A nanobody against a FeoA-like protein from Bacillota

Let's begin with an arginine. It sits on a helix of our target, a ferrous iron transporter FeoA-like domain-containing protein from Bacillota, and it places a positive charge right beside a hydrophobic patch and the exposed edge of a strand.

Here is the target: MSLSEIQIGQEATVRKIDLNLQTMHRLRALGMLEGTKVKVIQKKKNGTLVINLRGTRFALGKQISQNIEVSV

And here is the starting binder, a nanobody of 126 residues: DVQLVESGGGLVQAGGSLRVSCAASGRTDGLVITGWFRQAPGKEREFVAAIVLYDGSTYYADSVKGRFTISRDSAKNTVYLQMNSLKPEDTAVYYCAADEIYIEAQLARPSAYDYWGQGTQVTVSS

The predicted pose of the binder on its target:
């Protein structure tokens, strides 16, 4: 399932980042790797997703969040 | 893809005001932050201001606080920078930048932004 489908307050584990190499590299440099746990904090009407990763809050546009595969 | 086009630059006297605009087009619904940077001749590109598109939060460099205001018109996909009390030191090319990832701790770094406009020249004469 994609990160964009996770409910607010739910934690998920990253399985695959299905994005171009530049975006994948940026996310990996920020600490998002396979097996990393992320928690969904907010979902905005425009599809923006706010997550917590190791205490750091990220906002991800919908094109990014729709292409991150996760498991609960 | 996303395209950013700045406009509104020009020549203005010290103490004057100018508003620059950044119009976004293309796949803009994934953008989460828009920022303004500036670059004077012989200097590195420096942060000016940013606005978080999903909640309207704003951030300013200390050198422009109280003089510059960043705002947006979401219906037009346009971000504005109102520059008041301009000084000769504000002379620079002003660049609009935007990104699909926002991290507060990195918002002032040019490397945090994937999309950039061509720049608009602002010249403040004494």
């Amino acid at each position: 399932m994609s990160l964009s489908e996770i409910q607010i307050g739910q934690e998920a584990t990253v399985r695959k980042i299905d994005l171009n190499l530049q975006t994948m590299h940026r996310l990996r440099a920020l600490g998002m790797l396979e097996g990393t746990k992320v928690k969904v904090i907010q979902k905005k009407k425009n599809g923006t997703l706010v997550i917590n990763l190791r205490g750091t809050r990220f906002a991800l546009g919908k094109q990014i969040s729709q292409n991150i595969e996760v498991s609960v | 893809d996303v395209q950013l086009v700045e406009s509104g630059g020009g020549l203005v006297q010290a103490g004057g005001s100018l508003r620059v605009s950044c119009a976004a087009s293309g796949r803009t619904d994934g953008l989460v932050i828009t920022g303004w940077f500036r670059q004077a001749p012989g200097k590195e590109r420096e942060f000016v201001a940013a606005i978080v598109l999903y909640d309207g939060s704003t951030y300013y460099a200390d050198s422009v606080k109280g003089r510059f205001t960043i705002s947006r018109d979401s219906a037009k996909n346009t971000v504005y920078l109102q520059m008041n009390s301009l000084k000769p030191e504000d002379t620079a090319v002003y660049y609009c930048a935007a990104d699909e990832i926002y991290i507060e701790a990195q918002l002032a770094r040019p490397s945090a932004y994937d999309y950039w406009g061509q720049g608009t020249q602002v010249t403040v004469s004494s």

Numbering runs sequentially along each chain and follows no antibody scheme. Every structure is predicted, and every outcome comes from comparing computed interfaces rather than from measurement.

Our arginine is the target's Arg26. At the start, the binder's CDR3 loop meets it with salt bridges from Asp99 and Asp114. The same loop pairs its backbone with target Ala59 and Gly61, and lays Ile101 and Ile103 on the hydrophobic patch. From CDR1, Asp29 reaches target Lys62 and Gln63, while Tyr54 in CDR2 rests on the target's strands. Each variant is made from the best design so far and compared with it.

We start with S111D. Following this mutation, the nanobody is predicted to bind about as tightly as before. Ser111, in CDR3, only grazes target Arg26, and the aspartate finds no lasting partner. A negative charge merely in the neighborhood of the arginine seems to add nothing, so we keep the starting design.

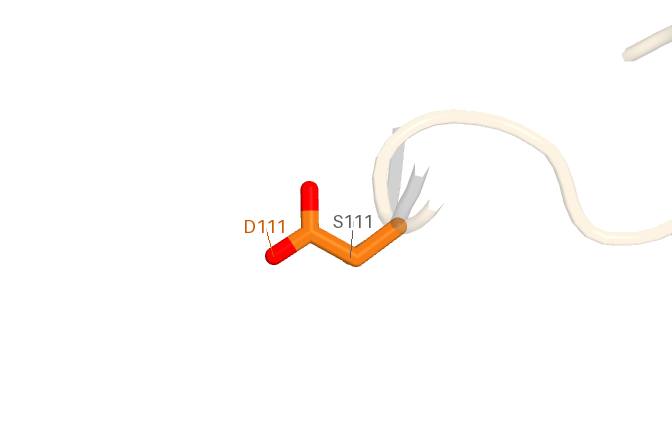
S111D, with no target residue near enough to draw; in the close-ups, old side chains are gray, new ones orange and target residues blue. Only one of the repeated predictions is pictured each time, with dashes for its possible hydrogen bonds; the discussion ignores those that don't recur across predictions.

Next come V32I in CDR1 and Y54W in CDR2. I'd call this pair a loser for predicted binding. Beforehand, binder Val32 leans on target Thr48, and binder Tyr54 lies against target Lys44, Thr48, Val50 and Ala59. Afterward, the nanobody cannot be placed reliably. Both side chains grow, so crowding is plausible, but there are no new contacts to confirm it or tell us which mutation is responsible.

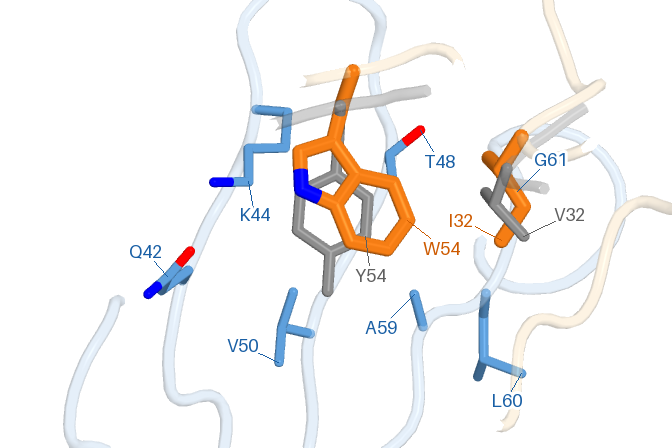
V32I and Y54W, with target residues including Lys44, Thr48, Val50 and Ala59.

Now take G30I, in CDR1. If it goes ahead, the starting design is expected to remain the better binder. Binder Gly30 lightly brushes target Gly61, Lys62 and Gln63, and with isoleucine there the arrangement of the complex becomes uncertain. Glycine takes little room and permits unusual backbone angles, and the loop may need either property.

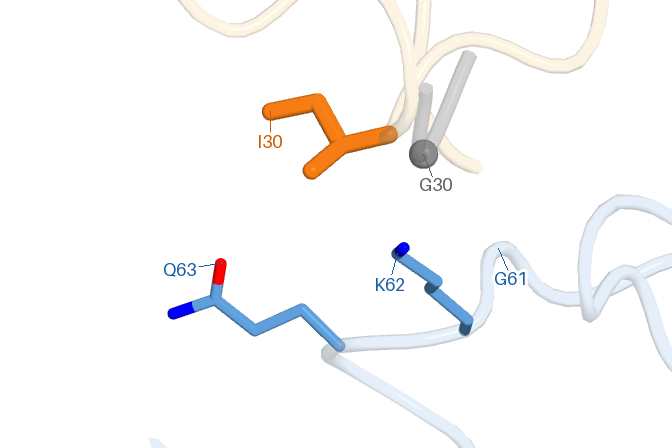
G30I beside target Gly61, Lys62 and Gln63.

Back in CDR3, we have E100Y with E104P. This double substitution greatly enhances predicted affinity. Binder Glu100 has a main-chain hydrogen bond to target Gly61 and rests on Ile64; tyrosine preserves both and also lies against target Gln63. Binder Glu104 has no steady partner, whereas proline meets target Phe58. Binder Asp114 also settles against target Gln22. Trading charged side chains for rings probably suits this largely nonpolar surface, and proline may stiffen the loop, though we can't divide the credit. Both mutations are carried forward.

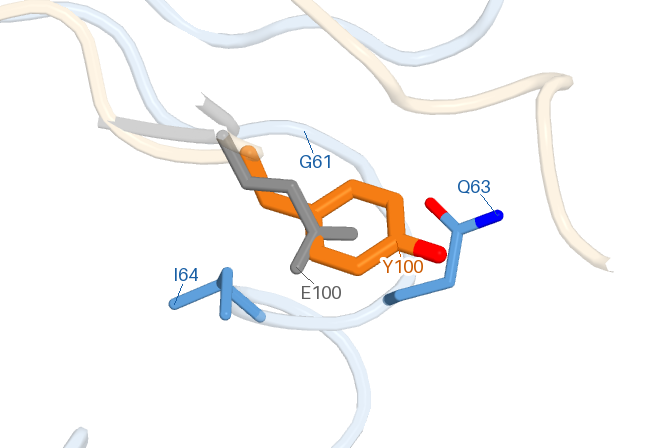
E100Y with target Gly61, Gln63 and Ile64.

On that background, consider I103A. Edited this way, the nanobody is predicted to bind more strongly. At this stage binder Ile103 rests on target Leu30, while the smaller alanine touches both Leu30 and Phe58. Next door, Ile101 gains packing and a backbone hydrogen bond with target Arg26. Binder Asp29 gains a backbone hydrogen bond with target Asn46 but stops packing against Lys62, and binder Asp114 loses its hold on target Gln22. My reading is that less bulk lets the loop seat itself better. This becomes the best design so far.

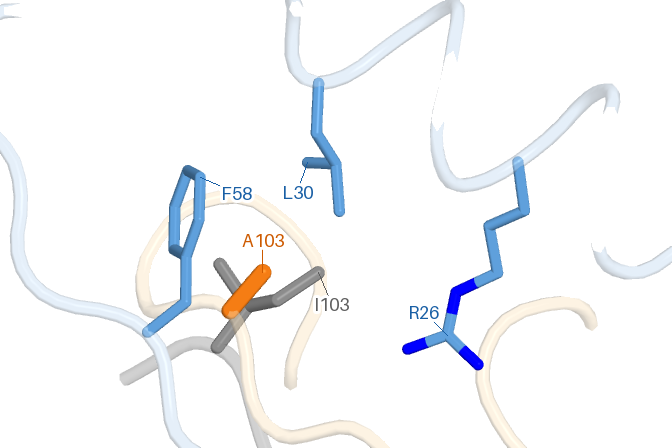
I103A with target Arg26, Leu30 and Phe58.

Nearby in the loop is I101V. Following this mutation, the binder is expected to hold the target less tightly. Valine still reaches target Leu27, Leu60 and Ile64, but it loses the packing and backbone hydrogen bond that isoleucine makes with Arg26. The extra carbon apparently helps span the distance from patch to arginine, and Ile101 stays.

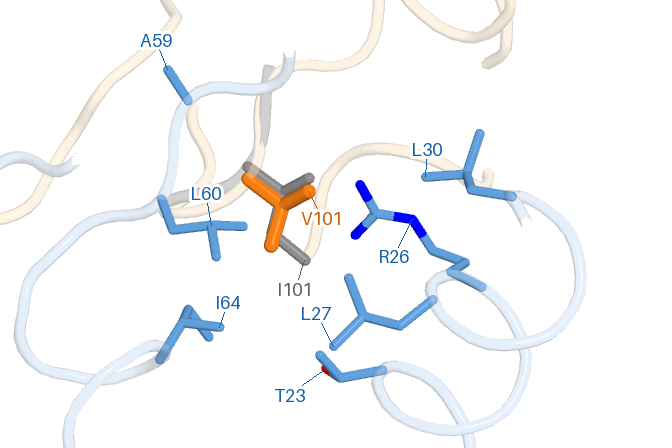
I101V among target residues including Arg26, Leu27, Leu60 and Ile64.

What about Y102S with A103T? I'd call that a heavy loser for modelled binding. Serine keeps the backbone pairing of binder Tyr102 with target Ala59, but has no ring to lay against it. Threonine hydrogen bonds to the backbone of target Arg57 and retains Phe58, while giving up alanine's contact with Leu30. Among other shifts, binder Ile101 loses its hydrogen bond to target Arg26. The new polar contacts seem poor compensation for the lost packing.

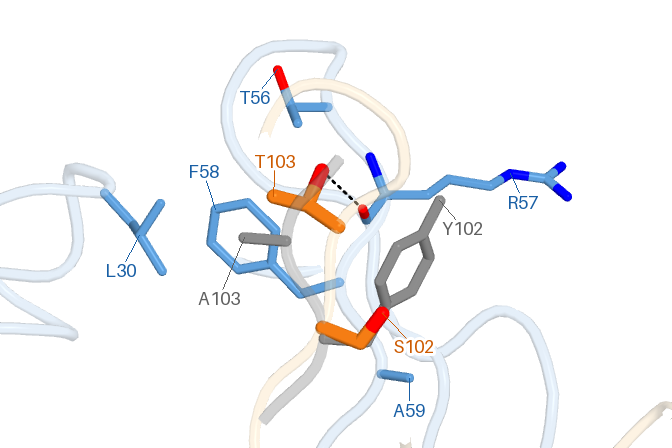
Y102S and A103T with target Leu30, Arg57, Phe58 and Ala59.

Farther along CDR3 are Q106R and A112G. If they go ahead, the best design so far is roughly matched in predicted binding. Binder Gln106 hydrogen bonds to target Arg26 and rests on Leu30, whereas arginine only skims target Ala29 and Leu30. Glycine preserves the backbone bond from binder position 112 to Arg26. Elsewhere, binder Ile101 lets go of Arg26, while binder Asp114 gains a salt bridge to it and a hydrogen bond to target Gln22. Gains and losses may cancel, and neither mutation is kept.

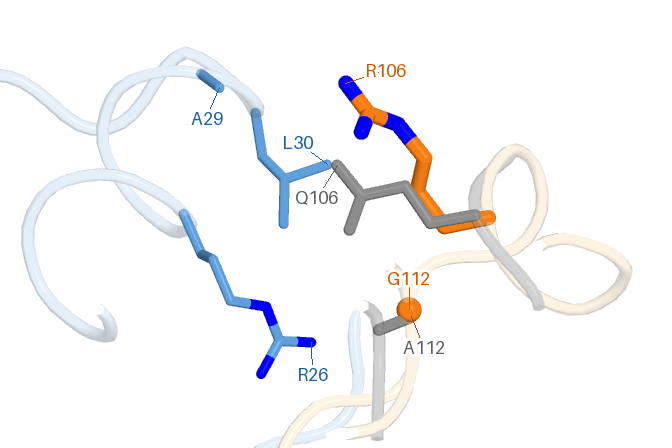
Q106R and A112G with target Arg26, Ala29 and Leu30.

The next variant combines Y102F and A103L. These substitutions sharply reduce computed affinity. Phenylalanine holds the backbone bond to target Ala59 but loses tyrosine's packing there. Leucine touches target Leu30 and Phe58, just as alanine does. Farther away, binder Asp29 loses hydrogen bonds to target Asn46 and Gln63, and binder Tyr54 slips off target Val50. Renewed bulk at position 103 could be shifting the nanobody, although the missing tyrosine hydroxyl may matter too.

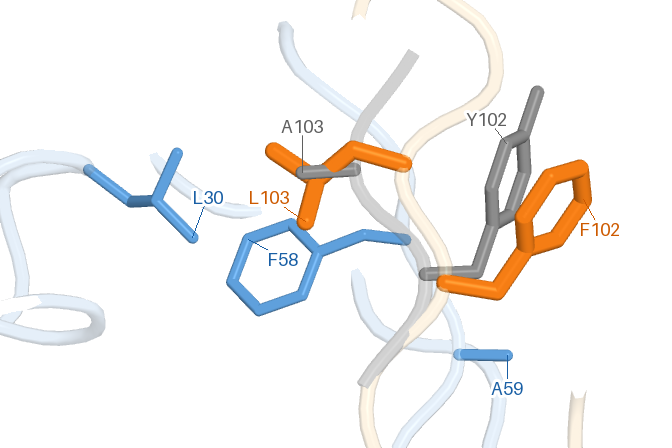
Y102F and A103L with target Leu30, Phe58 and Ala59.

Now consider Y100I and Y113W, toward opposite ends of CDR3. With these mutations, the nanobody is predicted to bind far less strongly. Isoleucine retains the contacts with target Gly61 and Ile64, but no longer covers Gln63 as tyrosine does. Binder Tyr113 has only a glancing contact with target Arg26, and tryptophan makes no stable contact at all. Binder Asp29 and Ile101 also lose hydrogen bonds. This fits a useful role for the ring at position 100, without isolating it.

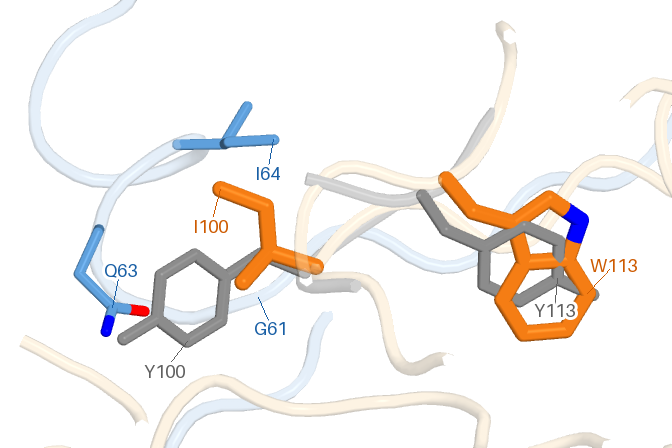
Y100I and Y113W, shown with target Gly61, Gln63 and Ile64.

Then we have Y102I with P104L. Following these mutations, we expect the binder to bind less tightly. Isoleucine maintains the backbone pairing with target Ala59 but not the packing. Leucine leaves proline's partner, target Phe58, to lie against Arg57 and pair with its backbone. Meanwhile binder Val32 comes off target Thr48, and binder Tyr100 off target Gln63. Extending the strand pairing apparently doesn't repay those losses.

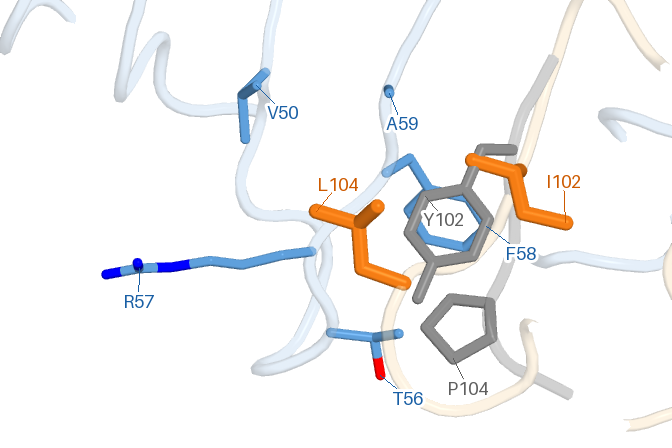
Y102I and P104L with target residues including Arg57, Phe58 and Ala59.

Let's pair Y54D in CDR2 with P104S in CDR3. On predicted binding, I'd call this a loser by a wide margin. It removes both the tyrosine lying across the target's strands and the proline touching target Phe58, and no trustworthy pose emerges. Small polar side chains probably cover those surfaces poorly, but I can infer that only from the old contacts.

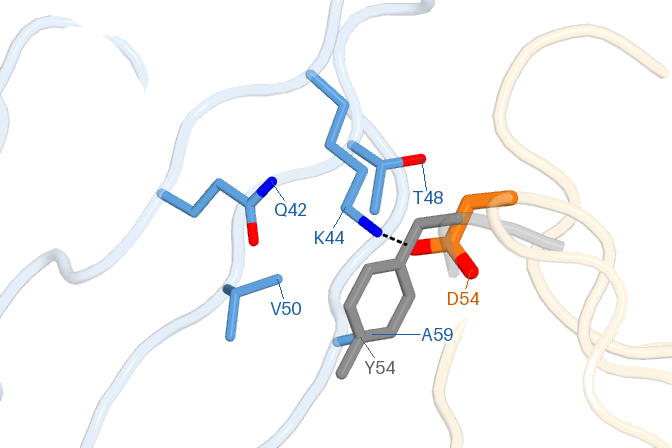
Y54D with target Gln42, Lys44, Thr48, Val50 and Ala59.

Here is Y54D again, this time with P104V. If these go ahead, the best design so far remains much the better binder in the prediction. Binder Asp54 forms a salt bridge with target Lys44 and touches Asn46, but abandons tyrosine's contacts with Thr48, Val50 and Ala59. Valine keeps target Phe58 and adds packing and backbone pairing with Arg57. Binder Asp55 also bridges to Lys44, while binder Ile101 loses target Arg26. Both variants carrying Y54D fare badly, which suggests that charge pairing cannot replace the ring, though neither tests it alone.

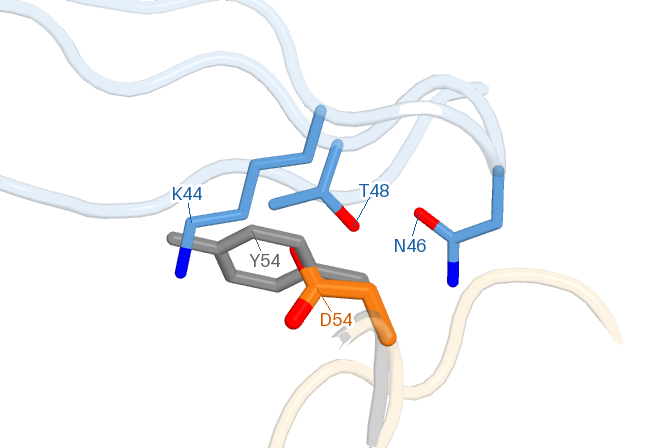
Y54D with target Lys44, Asn46 and Thr48, the old binder laid onto the new pose.

Next, V32I in CDR1 is joined by Y113G in CDR3. Together the substitutions greatly reduce predicted affinity. In the best design so far, Val32 nestles against target Thr48 and Ala59, and binder Tyr113 just reaches target Arg26. The variant has no dependable placement, so its contacts can't explain the result. Isoleucine may crowd the strands, glycine may loosen CDR3, or both.

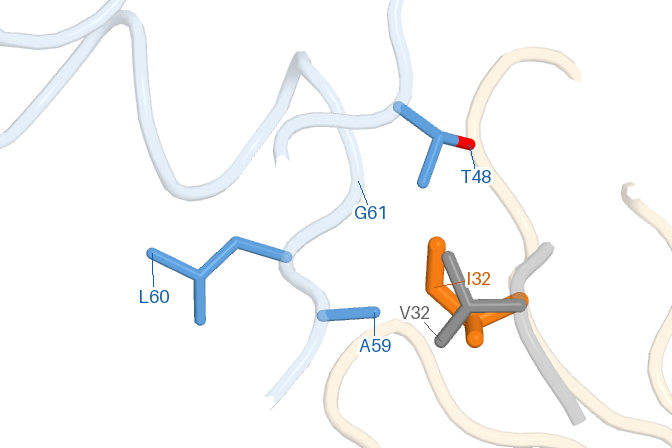
V32I with target Thr48, Ala59, Leu60 and Gly61.

Now take A112G by itself. So edited, the nanobody is expected to bind about as strongly. The hydrogen bond to target Arg26 comes from the binder's backbone, so glycine makes it too, and binder Pro104 picks up target Thr56. The methyl group seems dispensable, but with no clear gain, Ala112 stays.

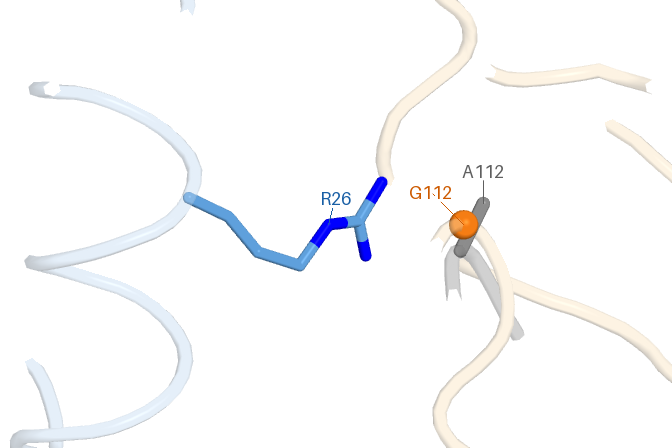
A112G beside target Arg26.

We turn to Y102L. Following this mutation, modelled binding is weaker. Leucine keeps the backbone bond with target Ala59 and loses the packing, like every other replacement tried here. Binder Asp29 also loses its hydrogen bonds to target Asn46 and Gln63, and binder Ile101 its bond to Arg26, although binder Asp114 gains a salt bridge there. Because this mutation stands alone, it points to the tyrosine side chain itself, perhaps as a brace for the surrounding interface.

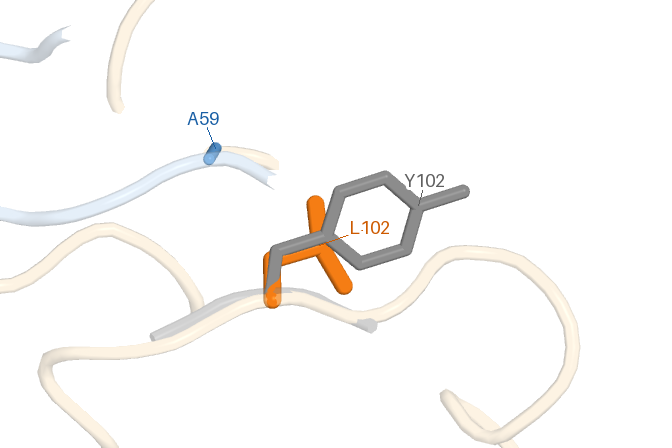
Y102L beside target Ala59.

Consider Q106D with D114S, both in CDR3. I'd call this pair a winner for predicted binding. Where binder Gln106 offers target Arg26 a hydrogen bond, aspartate makes a salt bridge, and it still rests on target Leu30. Binder Asp114 by now only brushes target Gln22 and Thr23, and serine has no steady partner. Binder Pro104 adds contact with target Thr56. In effect, a negative charge moves to where it seems better placed for the arginine, though either mutation could contribute. Both are kept.

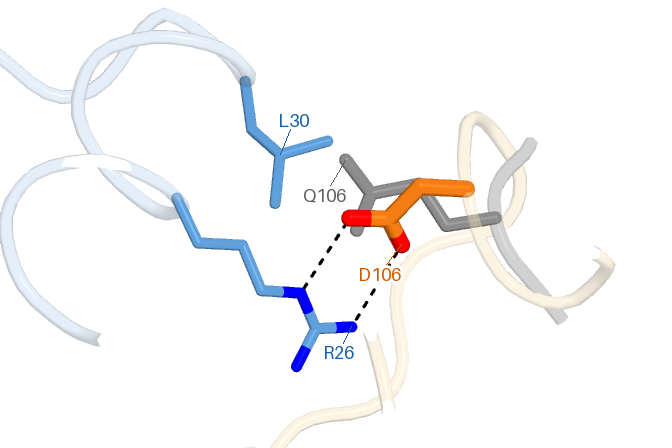
Q106D with target Arg26 and Leu30.

That gives us the best design overall, carrying E100Y, I103A, E104P, Q106D and D114S. It is predicted to bind far better than the starting nanobody, and its interface is modelled with confidence.

Here is its sequence: DVQLVESGGGLVQAGGSLRVSCAASGRTDGLVITGWFRQAPGKEREFVAAIVLYDGSTYYADSVKGRFTISRDSAKNTVYLQMNSLKPEDTAVYYCAADYIYAPADLARPSAYSYWGQGTQVTVSS

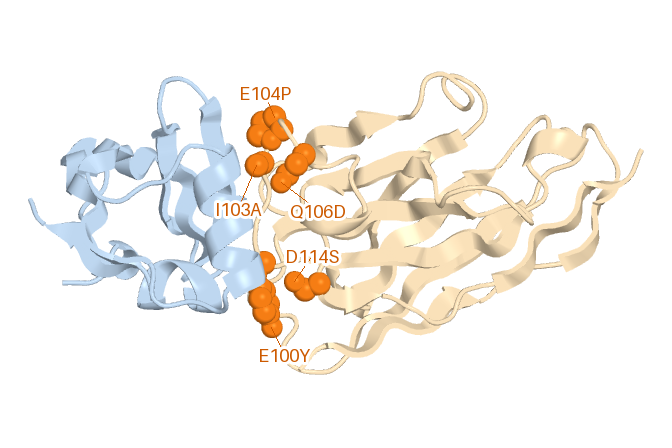
The whole final complex, with the target pale blue, the binder pale orange and the side chains that differ from the start as orange spheres.

So what does this target want? The predictions favor a CDR3 that pairs its backbone with target Ala59 and Gly61 and covers the adjoining hydrophobic patch with side chains of fitting size. On the binder, that means tyrosine at 100 and 102, isoleucine at 101, a small alanine at 103 and proline at 104. Around target Arg26, they favor aspartates at binder positions 99 and 106, plus a backbone hydrogen bond from 112, where alanine or glycine serves. In the other loops, they favor keeping Asp29 by target Lys62, and keeping the binder's small Gly30, compact Val32 and aromatic Tyr54.

The predictions argue against shortening binder Ile101, replacing Tyr102, or putting a bulky residue at 30 or 103. Less directly, since the evidence comes from paired mutations, they discourage enlarging Val32 or exchanging Tyr54, Tyr100 or Pro104. And they repeatedly disfavor giving up close packing in return for a new hydrogen bond or salt bridge.